# Substitutions in a nanobody against the small subunit of molybdopterin converting factor

The starting design is a nanobody (VHH) that sits against its target, the small subunit of molybdopterin converting factor, mainly through its CDR3 loop. All structures and binding outcomes here come from computation, and none has been measured.

Target: MPARTLPGMGTVTFVDETTTGGRTAGPRLPVTEERLTLRELIRRRVEHETAHASHEEAFARAVEAFGRNGFLVLVGDRQVEELDETVTVDPETEVVFLRLVPLVGG

Starting design: EVQLVESGGGVVQPGGSLRLSCAASGFTFSNSVMYWYRQAAGIERELIATIEPDGSTIYVDSVKGRFTISRDNSENTMYLQMNSLRAEDTGLYYCARSILFGVLIDYWGQGTLVTVSS

Here is the predicted structure of the unmutated complex.
Amino acid sequence: MPARTLPGMGTVTFVDETTTGGRTAGPRLPVTEERLTLRELIRRRVEHETAHASHEEAFARAVEAFGRNGFLVLVGDRQVEELDETVTVDPETEVVFLRLVPLVGG
Amino acid sequence: EVQLVESGGGVVQPGGSLRLSCAASGFTFSNSVMYWYRQAAGIERELIATIEPDGSTIYVDSVKGRFTISRDNSENTMYLQMNSLRAEDTGLYYCARSILFGVLIDYWGQGTLVTVSS
């Protein structure tokens, strides 16, 4: 039986961090592209985390939060500062969402 | 359709205990960072406890040692055990979920009222 490997099929692994040092595994999403904009990465993550028709509202609020520095995104230890910046993804690449606000009392 | 339904609120004497529940549906609960917030009259909601998908917890200082957040992923339910209650703990208690690991609260429950009075 022929083994079948789809071109461009892979995953993107998210990691979630806070400036107080918390680190948690985020979702792992299938991605067929080698390169995506940060905007599209955020969209796919939001769609994965929301289970219904509010995807567009949640995505818009996520874009707003990014624009006001509610979180940073790092790929390969480099910050991606622009939504339309293209990032290269492969299965070993971690996309880090870093939340800048410290947890109160924690 | 995401739903969060809190229960377990009531009237209790200072020093008493209550256990709140948050029943969740419409999303993958086991992967979500979940929160308890409370709101006293005339004040903005305040975060009191966070629980990670892996069960790790974070508390604000005013409740640390008295409150315990927990989750049962098989029942899609989060809990808040409140001990040694004080008058200043009175308020409406909400469960919430976030997306993007706490960056955006995208759904709130309706709240359950806790009144601590003599």
């Amino acid at each position: 039986m022929p083994a079948r490997t789809l071109p461009g099929m892979g995953t993107v692994t998210f990691v979630d961090e806070t400036t107080t040092g918390g680190r948690t595994a985020g979702p792992r999403l299938p991605v067929t592209e080698e390169r995506l904009t940060l905007r599209e990465l955020i969209r796919r993550r939001v769609e994965h985390e929301t289970a219904h028709a509010s995807h567009e509202e949640a995505f818009a609020r996520a874009v707003e939060a990014f624009g006001r520095n509610g979180f940073l995104v790092l790929v390969g230890d480099r910050q991606v500062e622009e939504l339309d910046e293209t990032v290269t993804v492969d299965p070993e690449t971690e996309v880090v969402f870093l939340r800048l606000v410290p947890l109160v009392g924690g | 359709e995401v739903q969060l339904v809190e229960s377990g609120g009531g009237v209790v004497q200072p020093g008493g205990s209550l256990r709140l529940s948050c029943a969740a549906s419409g999303f993958t609960f086991s992967n979500s960072v979940m929160y308890w917030y409370r709101q006293a009259a005339g004040i903005e909601r305040e975060l009191i406890a966070t629980i990670e998908p892996d069960g790790s917890t974070i508390y604000v200082d005013s409740v640390k040692g008295r409150f315990t957040i927990s989750r049962d992923n098989s029942e899609n339910t989060m809990y808040l055990q409140m001990n040694s209650l004080r008058a200043e703990d009175t308020g409406l208690y909400y469960c919430a979920r976030s997306i993007l690991f706490g960056v955006l609260i995208d759904y709130w429950g309706q709240g359950t009222l806790v009144t601590v009075s003599s």

Residues are numbered sequentially along each chain, not by an antibody scheme. Binder Ile99 and Leu100 lie against a target helix bearing Arg45, Val46 and Glu49, and binder Arg97 hydrogen-bonds to that glutamate's backbone. Binder Phe101 rests on the target's strands around Asp16 and Thr18. Further along the loop, Val103 meets target Phe71, while Leu104 and Ile105 contact target Arg61.

Each mutant is made from the best design so far and compared with it. Its substitutions carry forward only if the prediction improves.

## Tyr59→Asp and Leu100→Ile

Q: What happens with an acid in CDR2 and an isomer of leucine in CDR3?

A: Tyr59→Asp with Leu100→Ile gives a poorer predicted binder. Binder Tyr59 only grazes target Val104 and Gly105, whereas binder Leu100 nestles among target Arg45, Val46, Ala62, Phe71 and Phe97. Isoleucine may fit that pocket less well, but the mutant cannot be placed reliably, and either substitution could be responsible.

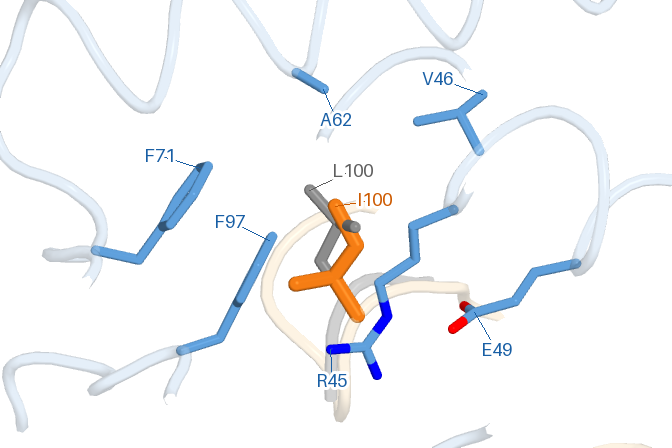
Leu100→Ile, with the old side chain gray, the new one orange and target residues, including Val46, Phe71 and Phe97, blue. The close-ups each come from a single predicted structure, whose polar contacts are dashed; the text counts only contacts that most of the models share.

## Leu100→Arg and Ile105→Val

Q: How does the binder fare with arginine at 100 and valine at 105?

A: With Leu100→Arg and Ile105→Val, it is a far poorer predicted binder, and its position is uncertain. Burying a charge in leucine's largely nonpolar pocket is a plausible cost. Binder Ile105 bonds to target Arg61 through its backbone, which valine could also do, though its effect is not isolated.

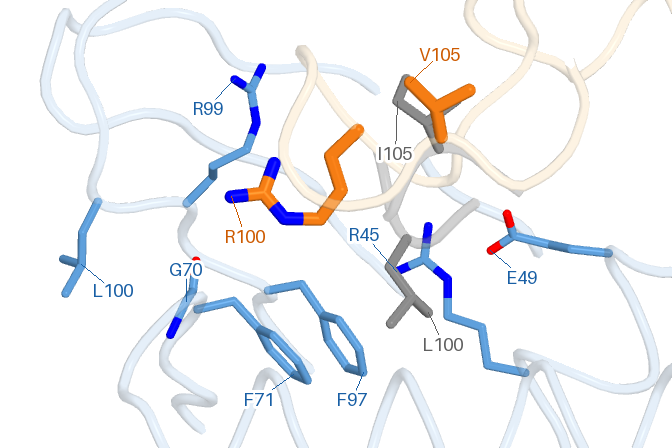
Leu100→Arg and Ile105→Val, laid onto the earlier design's pose, with target Arg45, Glu49, Phe71 and Phe97.

## Leu104→Gln

Q: What does an amide do at binder position 104?

A: Leu104→Gln makes a much poorer predicted binder. Leucine leans against target Arg61, and no dependable arrangement emerges for the mutant. Arginine has a hydrocarbon stem beneath its charged tip, which may prefer a nonpolar neighbor.

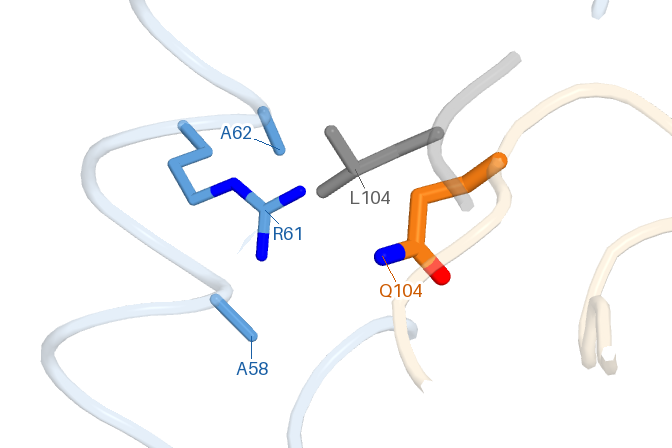
Leu104→Gln, laid onto the earlier design's pose, beside target Ala58, Arg61 and Ala62.

## Ile99→His

Q: What follows when histidine takes binder position 99?

A: The Ile99→His mutant is a far poorer predicted binder. Isoleucine lies against target Val46 and Glu49. The new contacts are unresolved, but a flat, polar ring probably covers this helix face less well than an aliphatic chain.

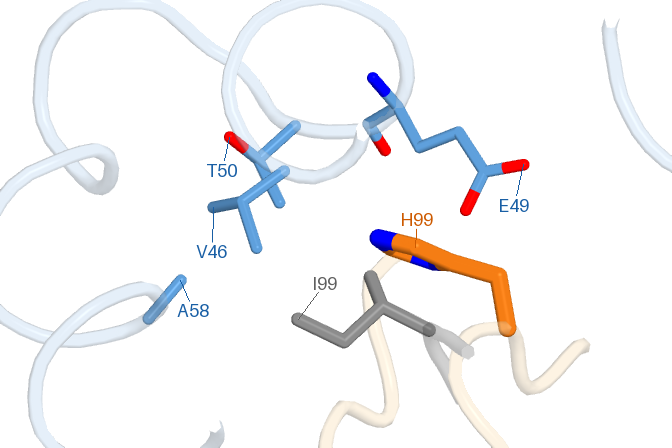
Ile99→His with target Val46, Glu49, Thr50 and Ala58.

## Val103→Leu and Asp106→His

Q: How do leucine at 103 and histidine at 106 affect the binder?

A: Together, Val103→Leu and Asp106→His yield a poorer predicted binder. Binder Val103 touches target Phe71, while Asp106 merely brushes target Thr50 and Arg61. One substitution moves a branch point and the other removes a negative charge. With no trustworthy complex, the contacts cannot say which matters.

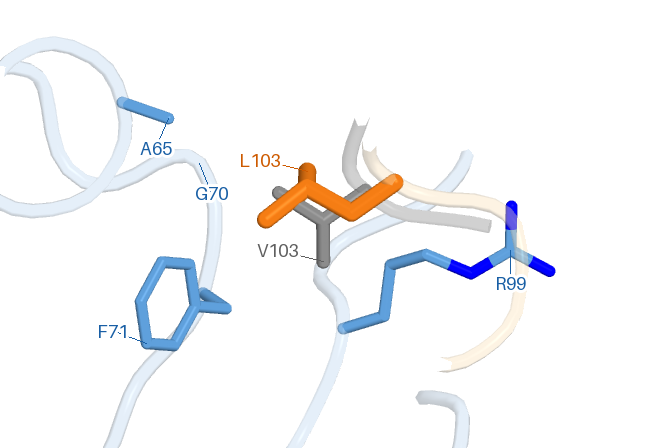
Val103→Leu near target Ala65, Gly70, Phe71 and Arg99.

## Gly102→Ala and Val103→Leu

Q: What if that leucine comes with alanine at binder position 102?

A: Gly102→Ala plus Val103→Leu is a much poorer predicted binder, without a settled placement. Binder Gly102 hardly contacts target Arg99, but glycine permits backbone angles that alanine resists, so it may shape the loop. Leucine could also disturb the contact with target Phe71.

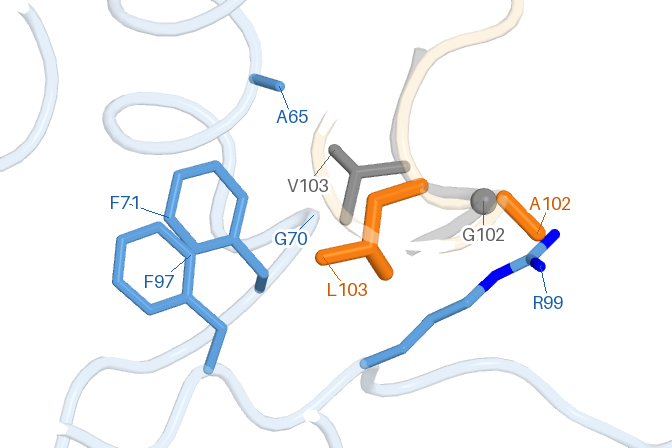
Gly102→Ala and Val103→Leu with target Phe71, Phe97 and Arg99.

## Phe27→Val and Leu104→Val

Q: What comes of valine at binder positions 27 and 104?

A: Phe27→Val with Leu104→Val gives a better predicted binder, which becomes the best design so far. Position 27, in CDR1, has no consistent target contact before or after. Binder Val104 keeps leucine's contact with target Arg61 and adds Ala62, suggesting that a compact nonpolar group sits well on this helix. Neither substitution is tested alone, so the gain belongs to the pair.

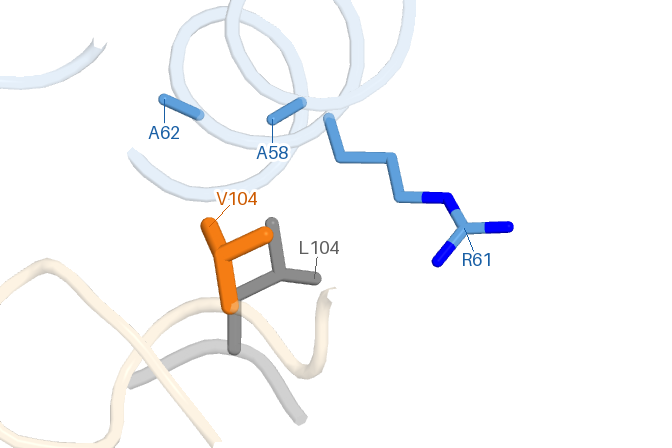
Leu104→Val beside target Ala58, Arg61 and Ala62.

## Arg97→His and Ile105→Glu

Q: How does the binder respond to histidine at 97 and glutamate at 105?

A: Arg97→His and Ile105→Glu leave it a far poorer predicted binder. The original residues hydrogen-bond to target Glu49 and Arg61, respectively, and the mutant's placement is unclear. Histidine may lack arginine's reach, or the added acid may unsettle the loop.

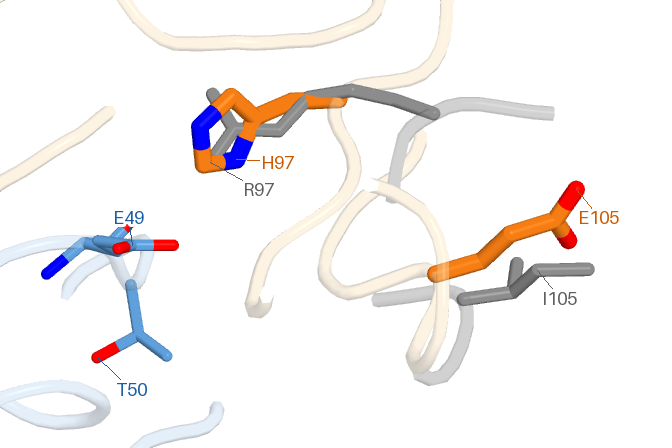
Arg97→His and Ile105→Glu with target Glu49 and Thr50.

## Glu52→Trp and Val103→Trp

Q: What do tryptophans in CDR2 and CDR3 do?

A: The mutant carrying Glu52→Trp and Val103→Trp is a much poorer predicted binder and cannot be positioned with confidence. Binder Glu52 forms a salt bridge with target Arg99, which tryptophan cannot reproduce. Binder Val103 sits against target Phe71 and Arg99, where a large ring may not fit. Either change could explain the loss.

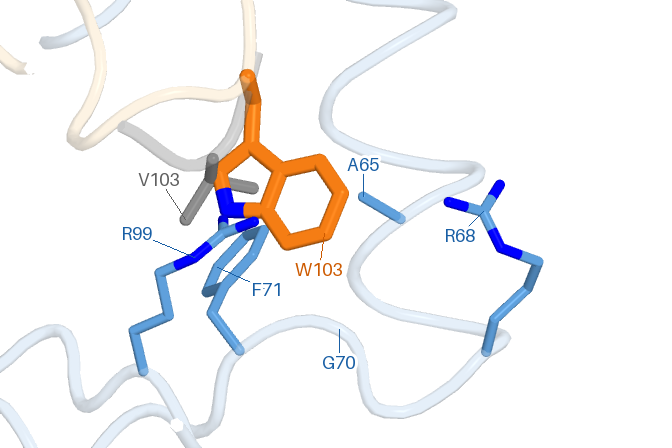
Val103→Trp with target Arg68, Phe71 and Arg99.

## Phe101→Asp

Q: What happens when an acid replaces the ring at binder position 101?

A: Phe101→Asp produces a far poorer predicted binder. The ring rests on target Asp16, Glu17, Thr18 and Thr24, and the residue's backbone bonds to target Arg99. No reliable contacts emerge for aspartate, but repulsion from the target's nearby acids is a reasonable explanation.

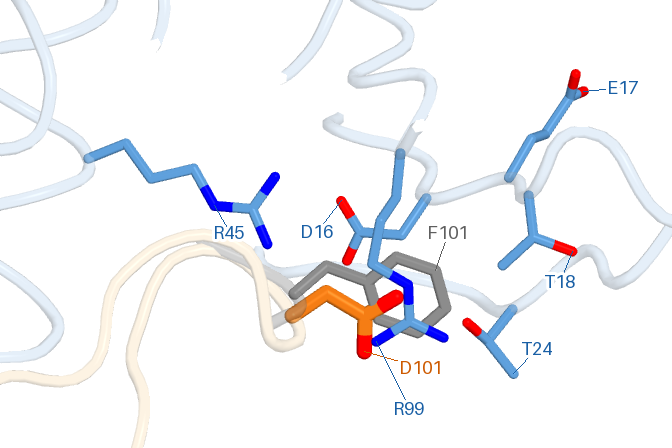
Phe101→Asp near target Asp16, Glu17, Thr18 and Arg99.

## Arg97→Asn

Q: How does a short, neutral side chain fare at binder position 97?

A: Arg97→Asn results in a poorer predicted binder. Arginine hydrogen-bonds to the backbone of target Glu49, whereas asparagine holds no lasting contact with the target. It is probably too short to span the gap.

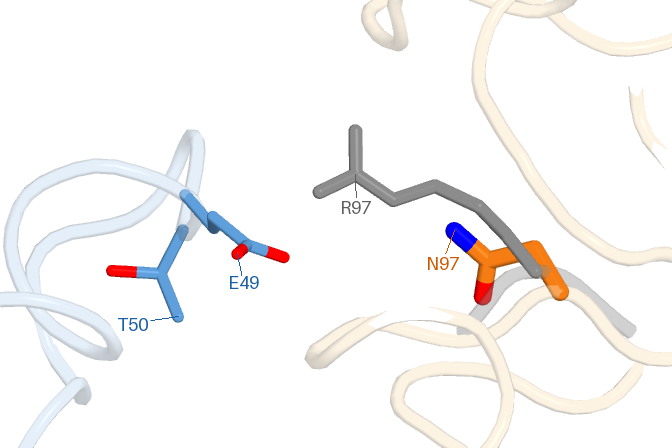
Arg97→Asn with target Glu49 and Thr50.

## Phe101→Gln

Q: What does glutamine do at binder position 101?

A: With Phe101→Gln, the design is a poorer predicted binder. Glutamine keeps the backbone bond to target Arg99 and both touches and hydrogen-bonds to Asp16, but loses the ring's contacts with Glu17, Thr18 and Thr24. The new bond may not repay the cost of stripping water from polar groups.

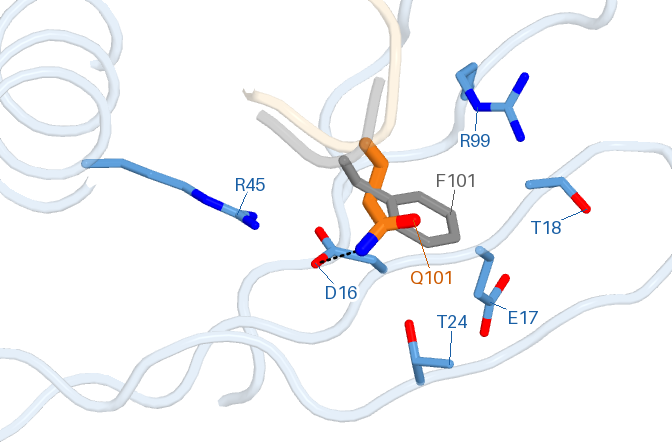
Phe101→Gln near target Asp16, Thr18, Thr24 and Arg99.

## Ile105→Tyr

Q: What follows from an aromatic ring at binder position 105?

A: Ile105→Tyr makes a far poorer predicted binder, with no well-defined placement. Isoleucine's bond to target Arg61 uses the backbone, so the contacts do not explain the loss. The ring might alter how CDR3 folds against the nanobody itself.

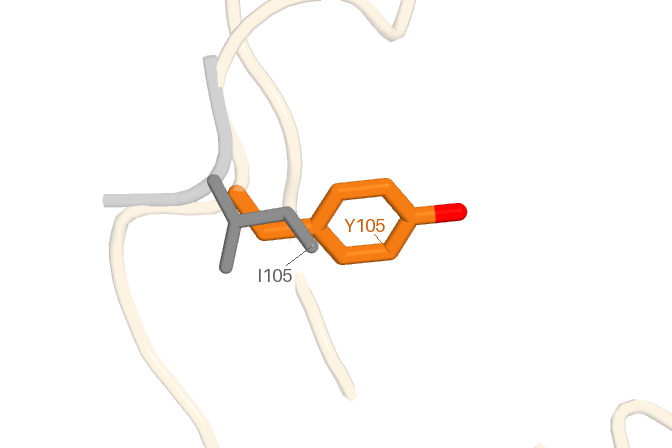
Ile105→Tyr, with no target residue close enough to be drawn.

## Val104→Asp

Q: How does a negative charge fare at binder position 104?

A: The Val104→Asp mutant is a much poorer predicted binder. Valine lies against target Arg61 and Ala62. Aspartate might seem a natural partner for arginine, yet no convincing complex emerges. Together with the glutamine result here, this suggests that the site calls for nonpolar contact.

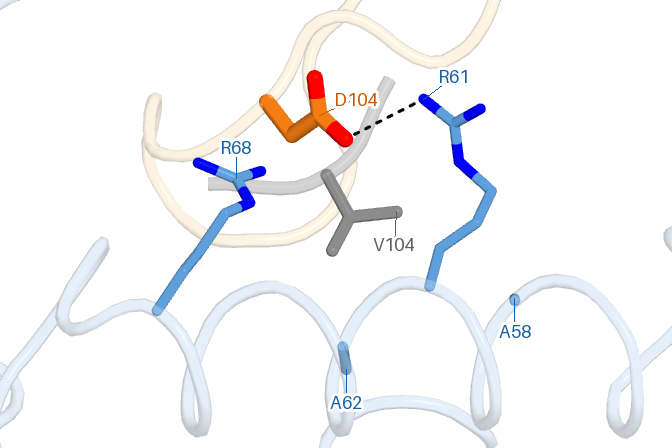
Val104→Asp beside target Ala58, Arg61, Ala62 and Arg68.

## Val103→Ile

Q: What does isoleucine do at binder position 103?

A: Val103→Ile yields a better predicted binder and is carried forward. Isoleucine retains the contacts with target Phe71 and Arg99, and binder Asp106 now rests against target Thr50. Unlike leucine, isoleucine adds a carbon while keeping valine's branching next to the backbone, which may fill space without disturbing the loop.

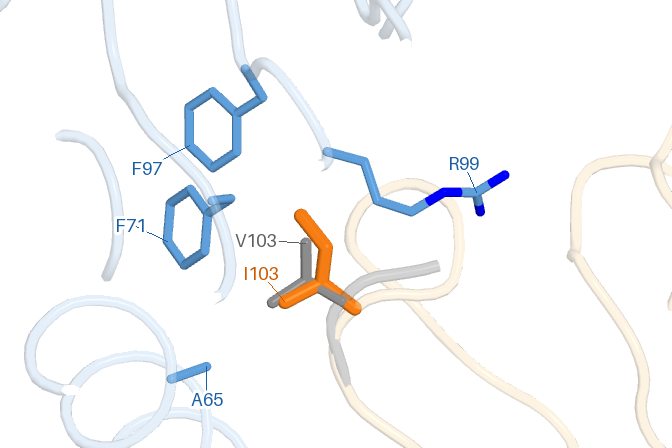
Val103→Ile with target Ala65, Phe71, Phe97 and Arg99.

## Phe101→Gly

Q: What happens when binder position 101 has no side chain?

A: Phe101→Gly makes a better predicted binder, now the best design so far. The ring's contacts with target Asp16, Glu17, Thr18 and Arg99 disappear, but the backbone bond to Arg99 remains, and binder Ile103 gains contact with target Phe97. Glycine may let the loop settle more snugly, without burying a polar group as aspartate or glutamine might.

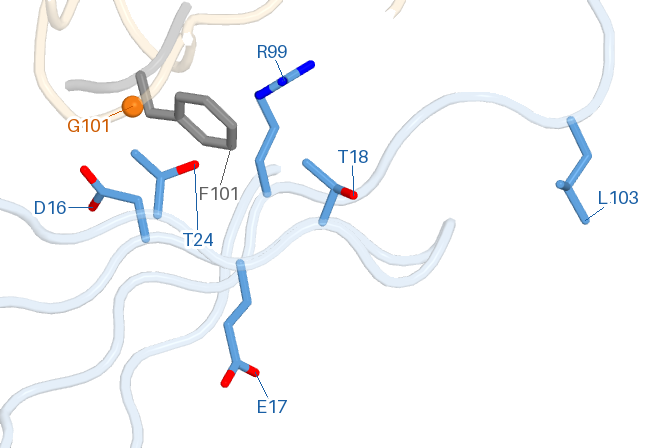
Phe101→Gly near target Asp16, Glu17, Thr18 and Arg99.

## Ile105→Trp

Q: How does tryptophan fare at binder position 105?

A: Ile105→Trp gives a far poorer predicted binder. In the best design so far, isoleucine only skims target Arg61. Tryptophan bonds to that residue through its backbone and touches target Gly105, while binder Gly102 gains a backbone bond to target Arg99. However, the nanobody shifts, losing its Glu52 salt bridge to target Arg99 and its Ile99 contact with target Val46. Those losses appear to outweigh the gains.

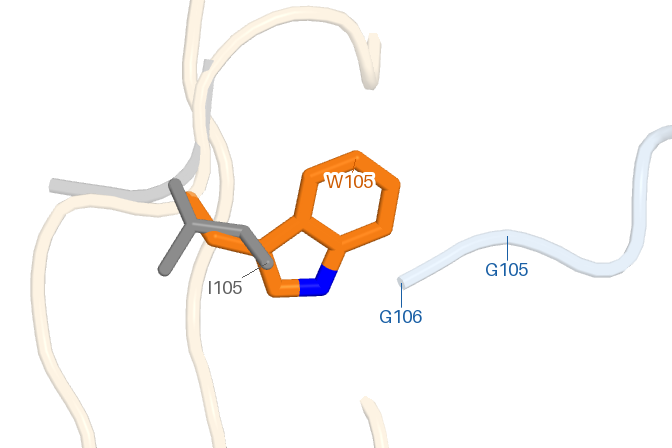
Ile105→Trp with target Gly105 and Gly106.

## Ile58→Tyr and Leu100→Ser

Q: What comes of tyrosine at binder position 58 and serine at 100?

A: Combining Ile58→Tyr and Leu100→Ser produces a much poorer predicted binder. Position 58, in CDR2, makes no persistent target contact either way. Serine keeps the contact with target Arg45 and the backbone bond to Glu49, and adds a hydrogen bond to Glu49, but no longer reaches Val46 or Phe97. Binder Asp106 and Tyr107 also lose their hydrogen bonds to target Thr50. An underfilled pocket is the likely cause, although serine is not tested alone.

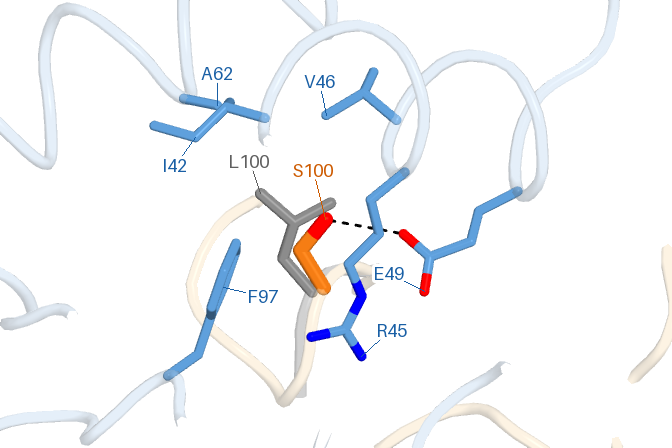
Leu100→Ser among target Arg45, Val46, Glu49 and Phe97.

## The final design and what the target wants

The best design overall carries Phe27→Val, Phe101→Gly, Val103→Ile and Leu104→Val. It is a far better predicted binder than the starting design, and its interface is modelled with confidence.

Final design: EVQLVESGGGVVQPGGSLRLSCAASGVTFSNSVMYWYRQAAGIERELIATIEPDGSTIYVDSVKGRFTISRDNSENTMYLQMNSLRAEDTGLYYCARSILGGIVIDYWGQGTLVTVSS

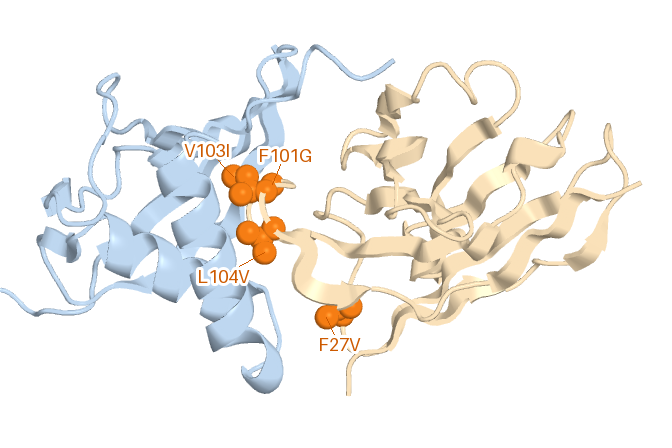
The final complex, with the target pale blue, the binder pale orange and the side chains that differ from the start as orange spheres.

The predictions favor a CDR3 that presents modestly sized aliphatic side chains. Binder Ile99 covers target Val46, Glu49 and Thr50, and binder Leu100 fits against target Arg45, Val46 and Phe97. Binder Ile103 meets target Phe71, Phe97 and Arg99, while binder Val104 lies on target Ala58, Arg61 and Ala62. At binder position 101, glycine fares best of the residues tried, needing only its backbone to bond to target Arg99.

Around this core, the favored design keeps polar links: binder Glu52 pairs with target Arg99, the long binder Arg97 reaches the backbone of target Glu49, and binder Asp106 and Tyr107 hydrogen-bond to target Thr50, with Tyr107 also reaching Ser54.

The predictions disfavor polar or charged side chains at binder positions 99, 101 and 104, shortening Arg97, and large aromatics at 105. Paired substitutions suggest, less firmly, keeping binder Leu100 and Gly102 and avoiding leucine or tryptophan at 103. An added hydrogen bond does not improve the predicted binding in these mutants when it comes at the expense of nonpolar fit.